Designing a minibinder against a clostridial spore coat protein

The starting design is a helical minibinder of 72 residues that sits against a largely helical surface of a spore coat protein from Clostridia.

Target sequence: MANNQQTFNPNATFNWDTEAGAPQIDTKNLGIIQDQMHHEALAYKKCCMFTEWFTEQPLKDLSNRAAQHHKQHFDALMNYLNSHQ

Starting design: MSLEELPEALRRIEKKKPDVLAKLIEILTSSSSSRESMIEEFKELLEEVKSELTEEDIKVIVEIFKIFKEEN

Here is the predicted structure of the unmutated complex.
Amino acid sequence: MANNQQTFNPNATFNWDTEAGAPQIDTKNLGIIQDQMHHEALAYKKCCMFTEWFTEQPLKDLSNRAAQHHKQHFDALMNYLNSHQ
Amino acid sequence: MSLEELPEALRRIEKKKPDVLAKLIEILTSSSSSRESMIEEFKELLEEVKSELTEEDIKVIVEIFKIFKEEN
């Protein structure tokens, strides 16, 4: 139920191919990017939990802003991989 | 301490020292820090704040750090 329409899934395992027609990404750099995407997804999940736990609006706002920044970083890394395919 | 009690204990700290919780979140949700770096930053935070918080509040903060550190 929780995963029904988002391309961003913080619990998903990430794997990218360097197929024909894609820009070539060095396999070491691909691994680094995939590891960073995993860390961004984990950080996002933690920030969402803190946003739910806090009751004071400044802390909820801080946590939610951090969550959105991690999602933005994840999306930027994914877009980089997609544009270099 | 039970999982149900953590949000209530956090509420007391939120009202007394929201800046401490802000620093804790920054440490725990970093996407670029190693686990070892995260631990050192947490130790520094505790030294900064231990005179400002009760023993009970410190236990809550430590418990939260232990839980979220393990997720890395």

In the binder's first helix, Leu10 touches target Trp53, while Arg11, Glu14 and Lys15 meet the target loop from Phe54 to Glu56. The second helix lies across target Phe50, Phe54 and Leu59, and the fourth covers target Lys46, Met49, Phe50 and Trp53. All structures and binding outcomes here are computed; none comes from measurement. Each design mutates the baseline, meaning the best binder so far.

1. Binder Leu28 and Phe68 both touch target Phe50 and form backbone hydrogen bonds to Lys46; Phe68 also contacts target Met49 and Trp53. If we mutate Leu28 to Asp and Phe68 to Ile, do we lose affinity? Result: Yes, predicted affinity falls. The binder shifts, Asp28 bonds to target His70, and Ile68 keeps only Phe50. Reduced hydrophobic packing is a likely cause, though neither mutation can be blamed alone.

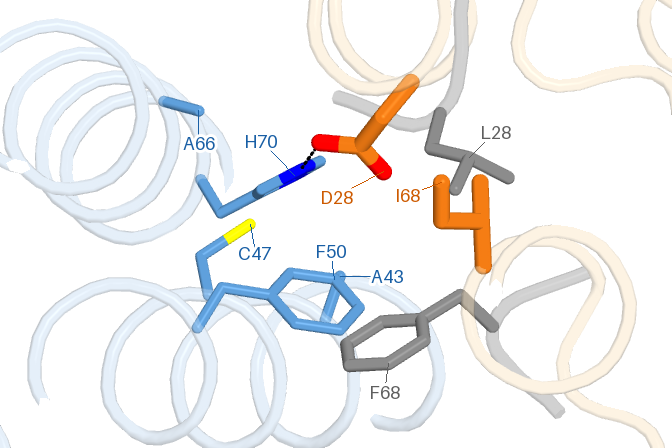
Leu28 to Asp and Phe68 to Ile near target Phe50 and His70, with the old binder overlaid on the new pose, old side chains gray, new ones orange and target residues blue. Dashes in these pictures mark polar contacts in a single prediction; the text counts only contacts that most of the models share.

2. Binder Lys15, in the first helix, forms a salt bridge with target Glu56. Is Lys15 to Tyr predicted to be beneficial, detrimental or neutral? Result: Detrimental. Tyrosine finds no lasting contact, and removing a positive charge beside the acidic Glu56 probably accounts for the loss.

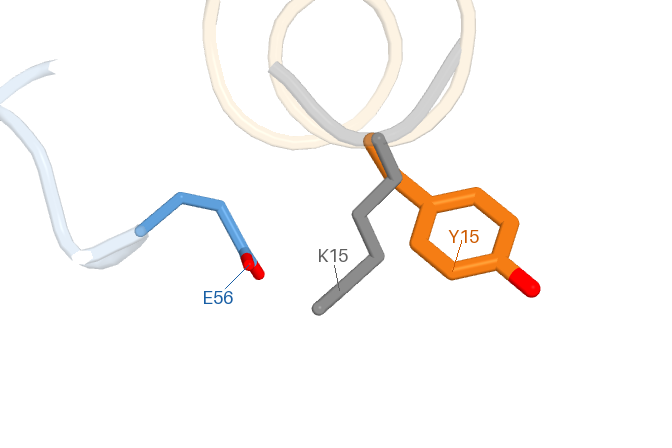
Lys15 to Tyr beside target Glu56.

3. Binder Glu14 rests against target Phe54, Glu56 and Leu59, hydrogen bonding to the Thr55 side chain and the backbone of Thr55 and Glu56. Does Glu14 to Arg enhance predicted binding? Result: No, it is greatly diminished. The binder can no longer be placed reliably. Arginine's side chain cannot accept hydrogen bonds from backbone amides as a carboxylate does, which may cost the binder an anchor.

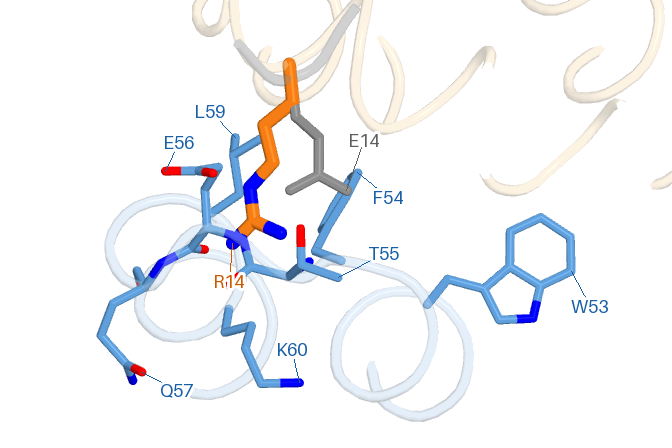
Glu14 to Arg, overlaid on the baseline pose, near target Phe54, Thr55, Glu56 and Leu59.

4. The same Glu14, while bonded to the target loop, lies close to the like charge of target Glu56. How does predicted affinity change with Glu14 to Met? Result: It falls sharply, and no convincing bound arrangement emerges. Methionine removes both the charge repulsion and the carboxylate's hydrogen bonds, suggesting that the bonds matter much more.

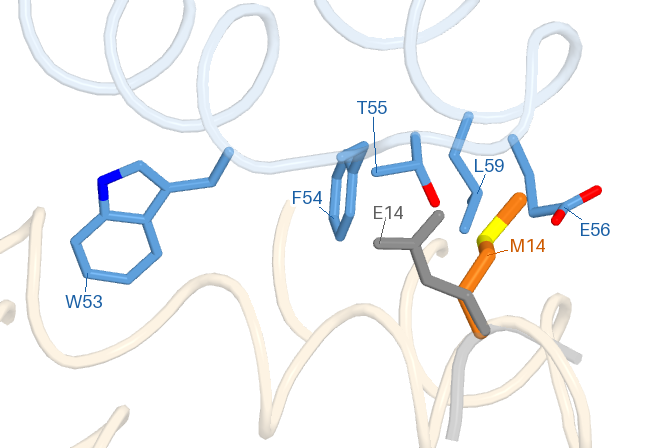
Glu14 to Met, overlaid on the baseline pose, near target Phe54, Thr55 and Glu56.

5. Binder Leu21, in the second helix, nestles against target Phe54 and Leu59. If we mutate Leu21 to Ile, do we lose affinity? Result: Yes, predicted affinity drops steeply, and the binder's position becomes uncertain. Isoleucine is the same size but branches nearer the backbone, so shape may be the problem.

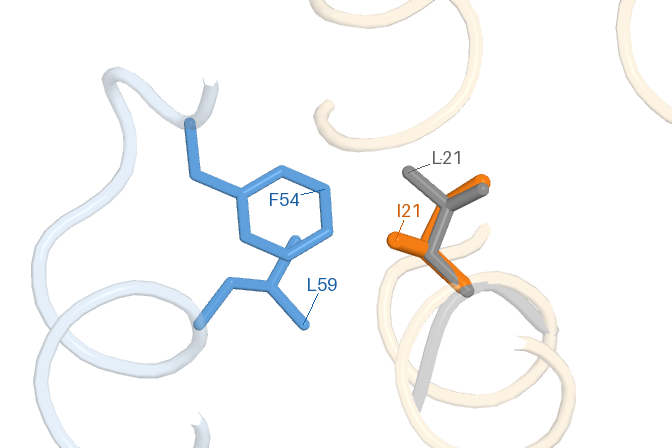
Leu21 to Ile, overlaid on the baseline pose, beside target Phe54 and Leu59.

6. Binder Glu71, in the C-terminal tail, touches target Leu42. Which label fits the prediction for Glu71 to Met: beneficial, detrimental or neutral? Result: Beneficial, and this design becomes the baseline. Met71 reaches target Leu42, Lys46 and Met49, although binder Phe68 loses its backbone bond to Lys46. A flexible, nonpolar side chain probably suits this largely hydrophobic patch better than a charged one.

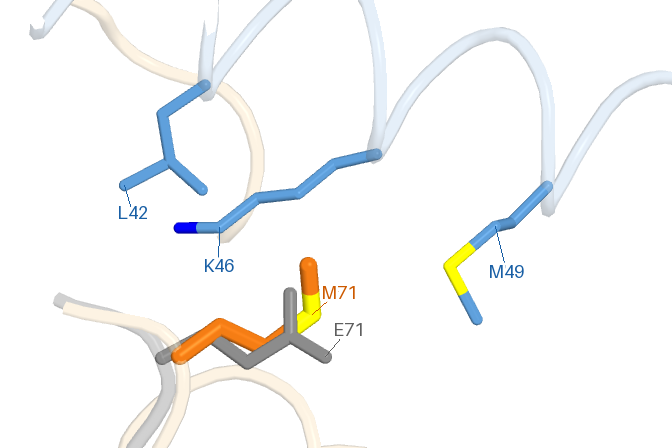
Glu71 to Met with target Leu42, Lys46 and Met49.

7. Binder Ile67, in the fourth helix, has no consistent contact with the target. Is modelled binding enhanced by Ile67 to Phe? Result: No, it is essentially unaltered, so Ile67 stays. The ring reaches target Met49, but that extra contact apparently adds little.

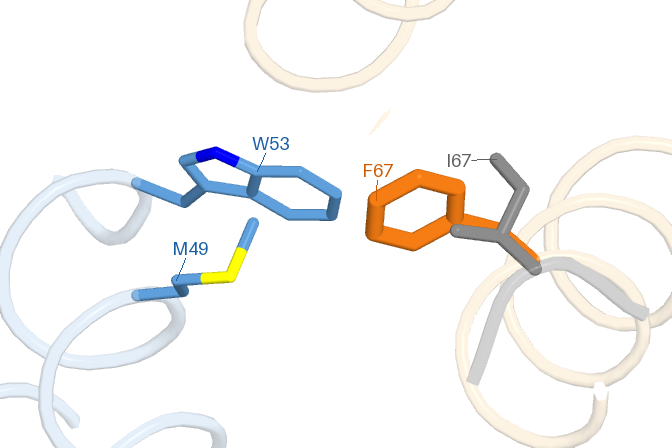
Ile67 to Phe near target Met49 and Trp53.

8. In the baseline, binder Pro7 lies against target Trp53 from the first helix. What happens to predicted affinity with Pro7 to Ile? Result: It rises, and Ile7 joins Met71 in the baseline. Ile7 still touches Trp53, which gains a contact with binder Leu3 and loses one with binder Leu10. Replacing proline may steady the helix and improve its fit around the indole ring.

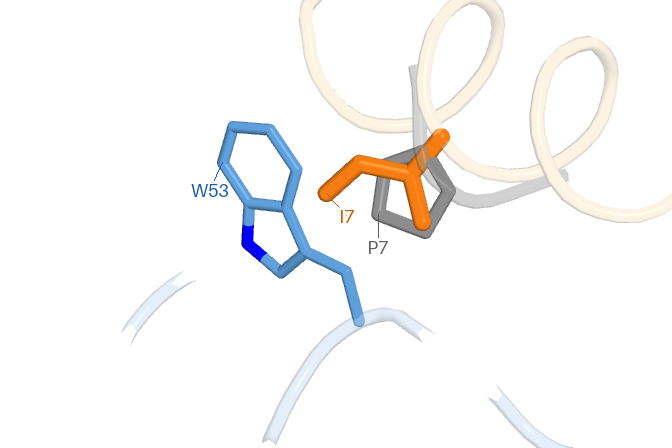
Pro7 to Ile beside target Trp53.

9. Binder Leu3, early in the first helix, now leans on target Trp53. Does mutating Leu3 to Lys cost affinity? Result: Yes, predicted affinity falls a long way. Lys3 still touches Trp53, so the contacts alone do not explain the drop. A charge may be poorly tolerated in this nonpolar cluster.

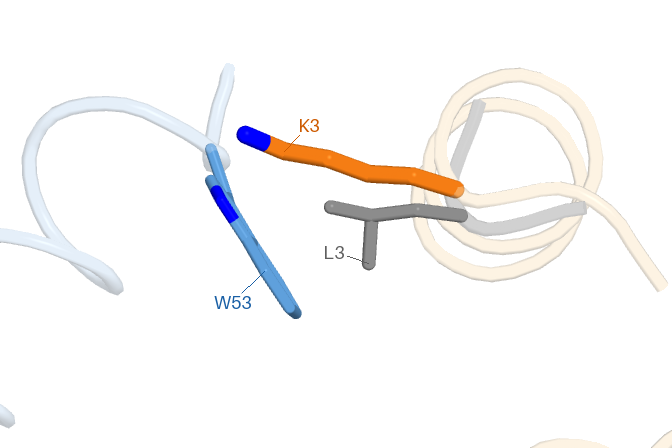
Leu3 to Lys beside target Trp53.

10. Binder Leu21 still contacts target Phe54 and Leu59. With Ile7 and Met71 in place, is Leu21 to Ile expected to be beneficial, detrimental or neutral? Result: Detrimental. Ile21 keeps both partners, but binder Glu14 loses its bond to the target Thr55 backbone, and binder Pro18 leaves target Leu59. The altered branching may disturb how neighboring residues sit.

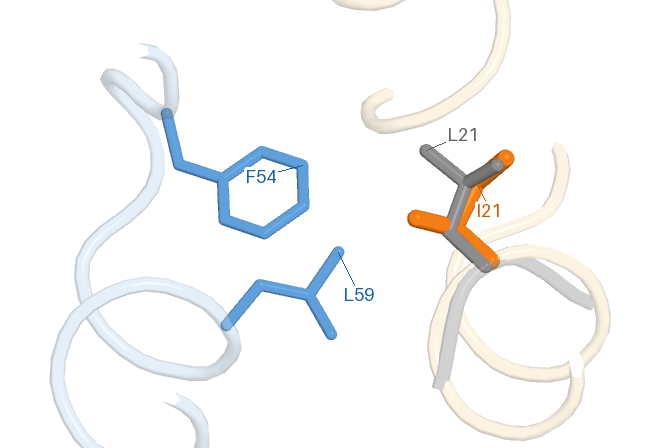
Leu21 to Ile with target Phe54 and Leu59.

11. Binder Arg11 bonds to the backbone of target Trp53 and touches Thr55, while binder Glu14 bonds to the target loop's backbone. Do Arg11 to Phe and Glu14 to Met together enhance predicted binding? Result: No, it is severely diminished, with no dependable placement of the binder. Lost hydrogen bonds are the likely cause. Met14 was already damaging alone in an earlier baseline, so the effect of Phe11 is unknown.

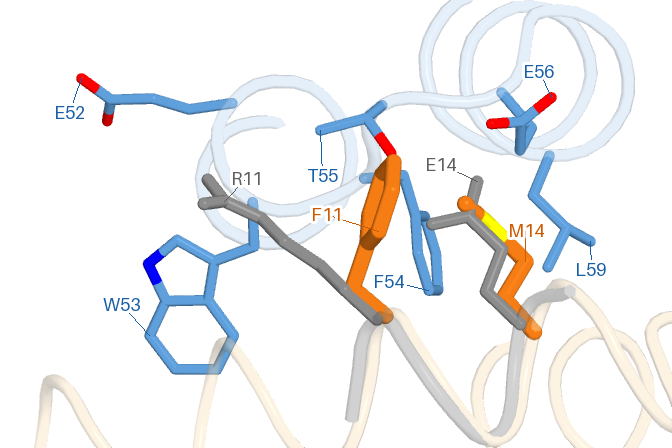
Arg11 to Phe and Glu14 to Met, overlaid on the baseline pose, near target Trp53, Thr55 and Glu56.

12. Binder Ile25, in the second helix, touches target Phe50 and Phe54; binder Lys69, in the fourth, has no regular partner on the target. How does predicted affinity respond to Ile25 to Phe with Lys69 to Ser? Result: It rises, and both mutations enter the baseline. Phe25 keeps the old contacts and adds target Cys47, Leu62, Ser63 and Ala66, while Ser69 makes no lasting contact. The larger ring plausibly fills a mostly hydrophobic pocket, but neither mutation is tested alone.

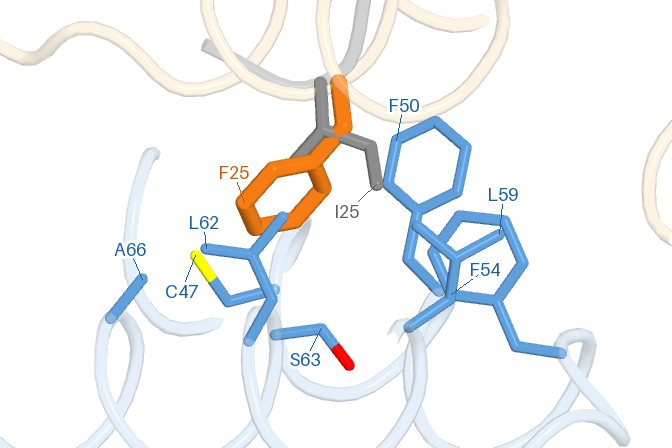
Ile25 to Phe among target Cys47, Phe50, Phe54, Leu62, Ser63 and Ala66.

13. Binder Arg11 now hydrogen bonds to the backbone of target Glu52 and Trp53 and rests on Thr55. If we mutate Arg11 to Gln, do we lose affinity? Result: Yes, predicted affinity falls sharply, and the bound arrangement is unresolved. Glutamine can donate hydrogen bonds, but being shorter and uncharged, it probably cannot hold those backbone carbonyls as arginine does.

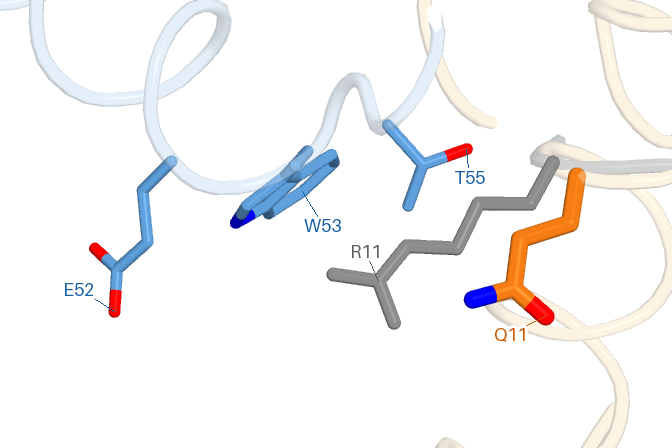
Arg11 to Gln, overlaid on the baseline pose, near target Glu52, Trp53 and Thr55.

14. Binder Ile7 sits against target Trp53. Is the computed effect of Ile7 to Met beneficial, detrimental or neutral? Result: Neutral, so Ile7 remains. Met7 keeps the contact and binder Leu6 joins it, while binder Arg11 loses its bond to the Trp53 backbone. Either nonpolar replacement for proline seems to serve.

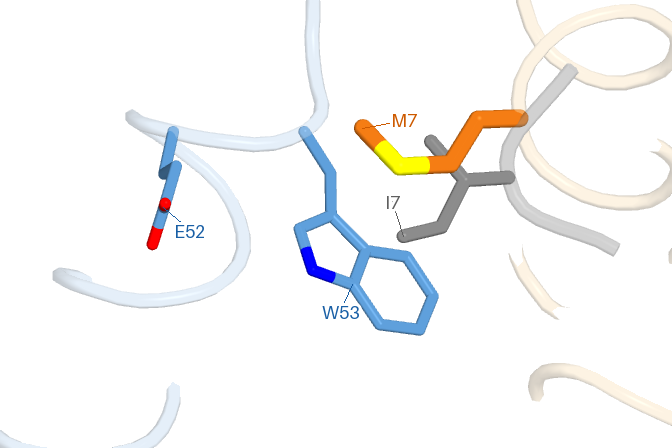
Ile7 to Met near target Glu52 and Trp53.

15. Binder Lys15 retains its salt bridge with target Glu56. Is predicted binding enhanced by Lys15 to Arg? Result: No, it is about the same, and Lys15 stays. Arg15 lies against Glu56 without the salt bridge. Taken with the tyrosine design, this suggests that nearby positive charge matters more than one exact pairing.

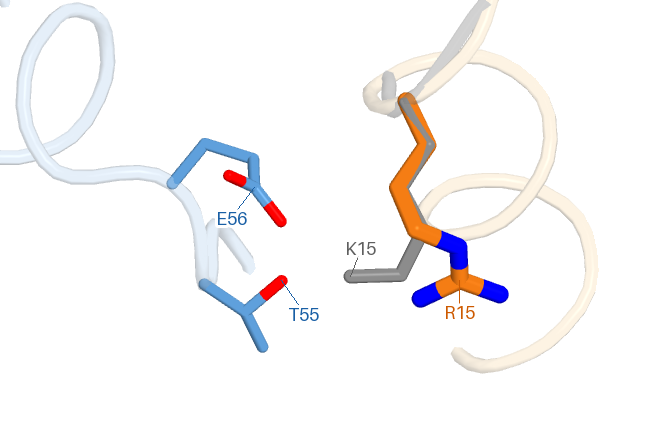
Lys15 to Arg near target Thr55 and Glu56.

16. Binder Leu28, in the second helix, touches target Phe50 and makes a backbone hydrogen bond to Lys46. What change in predicted affinity follows from Leu28 to Val? Result: It holds steady, and the baseline keeps Leu28. Valine preserves both interactions, so a smaller hydrophobic side chain appears sufficient.

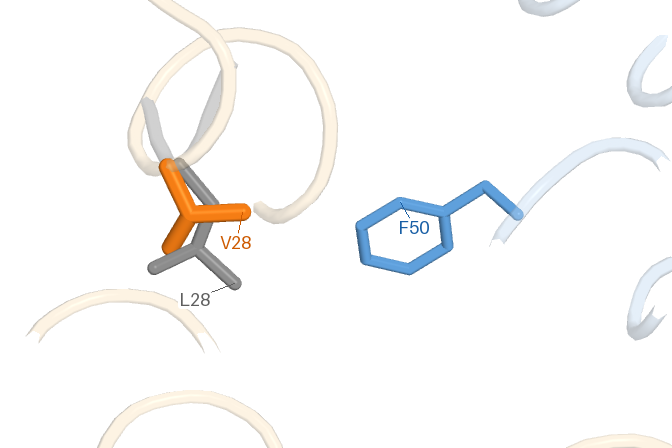
Leu28 to Val beside target Phe50.

17. Binder Leu10 contacts target Trp53 in this baseline, and binder Leu28 meets target Phe50 and Lys46. If we mutate Leu10 to Tyr and Leu28 to Asp, do we lose affinity? Result: Yes, predicted affinity drops greatly, leaving no trustworthy pose. Tyrosine may crowd Trp53, and aspartate may be unfavorable beside Phe50. Both designs containing Asp28 fare worse, but each carries a second mutation.

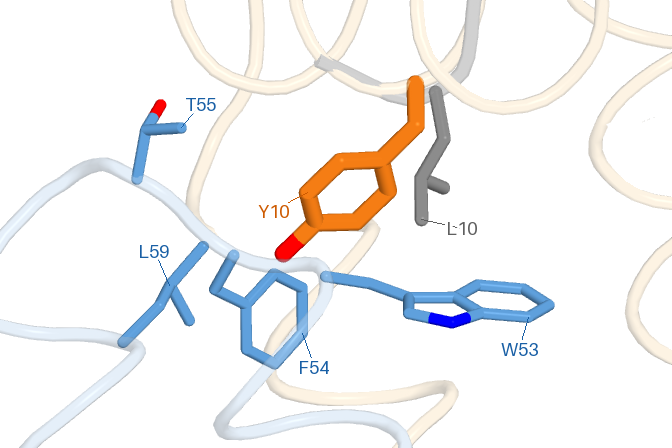
Leu10 to Tyr, overlaid on the baseline pose, near target Trp53, Phe54, Thr55 and Leu59.

The best overall is design 12, which carries Pro7 to Ile, Ile25 to Phe, Lys69 to Ser and Glu71 to Met. Its predicted binding is far better than that of the starting design, and its interface is modelled with confidence.

Final design: MSLEELIEALRRIEKKKPDVLAKLFEILTSSSSSRESMIEEFKELLEEVKSELTEEDIKVIVEIFKIFSEMN

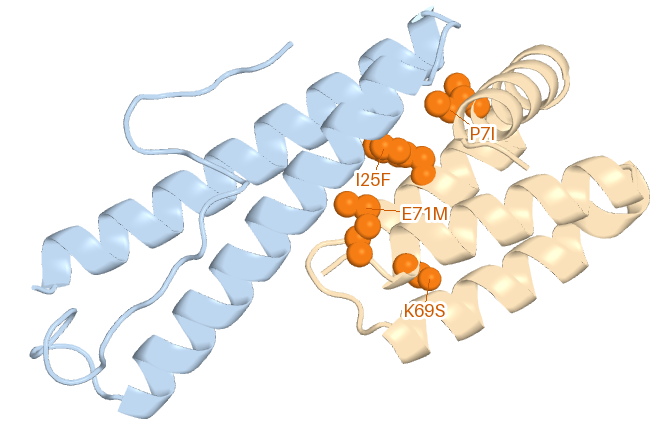
The whole final complex, with the target pale blue, the binder pale orange and side chains that differ from the start as orange spheres.

What does this target want from a binder? Around the target loop, the predictions favor specific polar partners: binder Arg11 and Glu14 to hydrogen bond with the backbone, and lysine or arginine at position 15 near target Glu56.

Elsewhere they mostly favor hydrophobic side chains. Target Trp53 is best served by leucine at binder position 3 and isoleucine or methionine at 7, and target Phe54 and Leu59 by leucine at 21. Around target Phe50, the favored designs have leucine or valine at 28, the original phenylalanine at 68, and phenylalanine at 25, which was tested only alongside Ser69. Methionine at 71 suits the patch around target Leu42 and Met49.

The predictions argue against giving up the binder's hydrogen bonds at 11 and 14, or placing lysine at 3, tyrosine at 15 or isoleucine at 21. Aspartate at 28 is also best avoided, at least when paired with isoleucine at 68 or tyrosine at 10.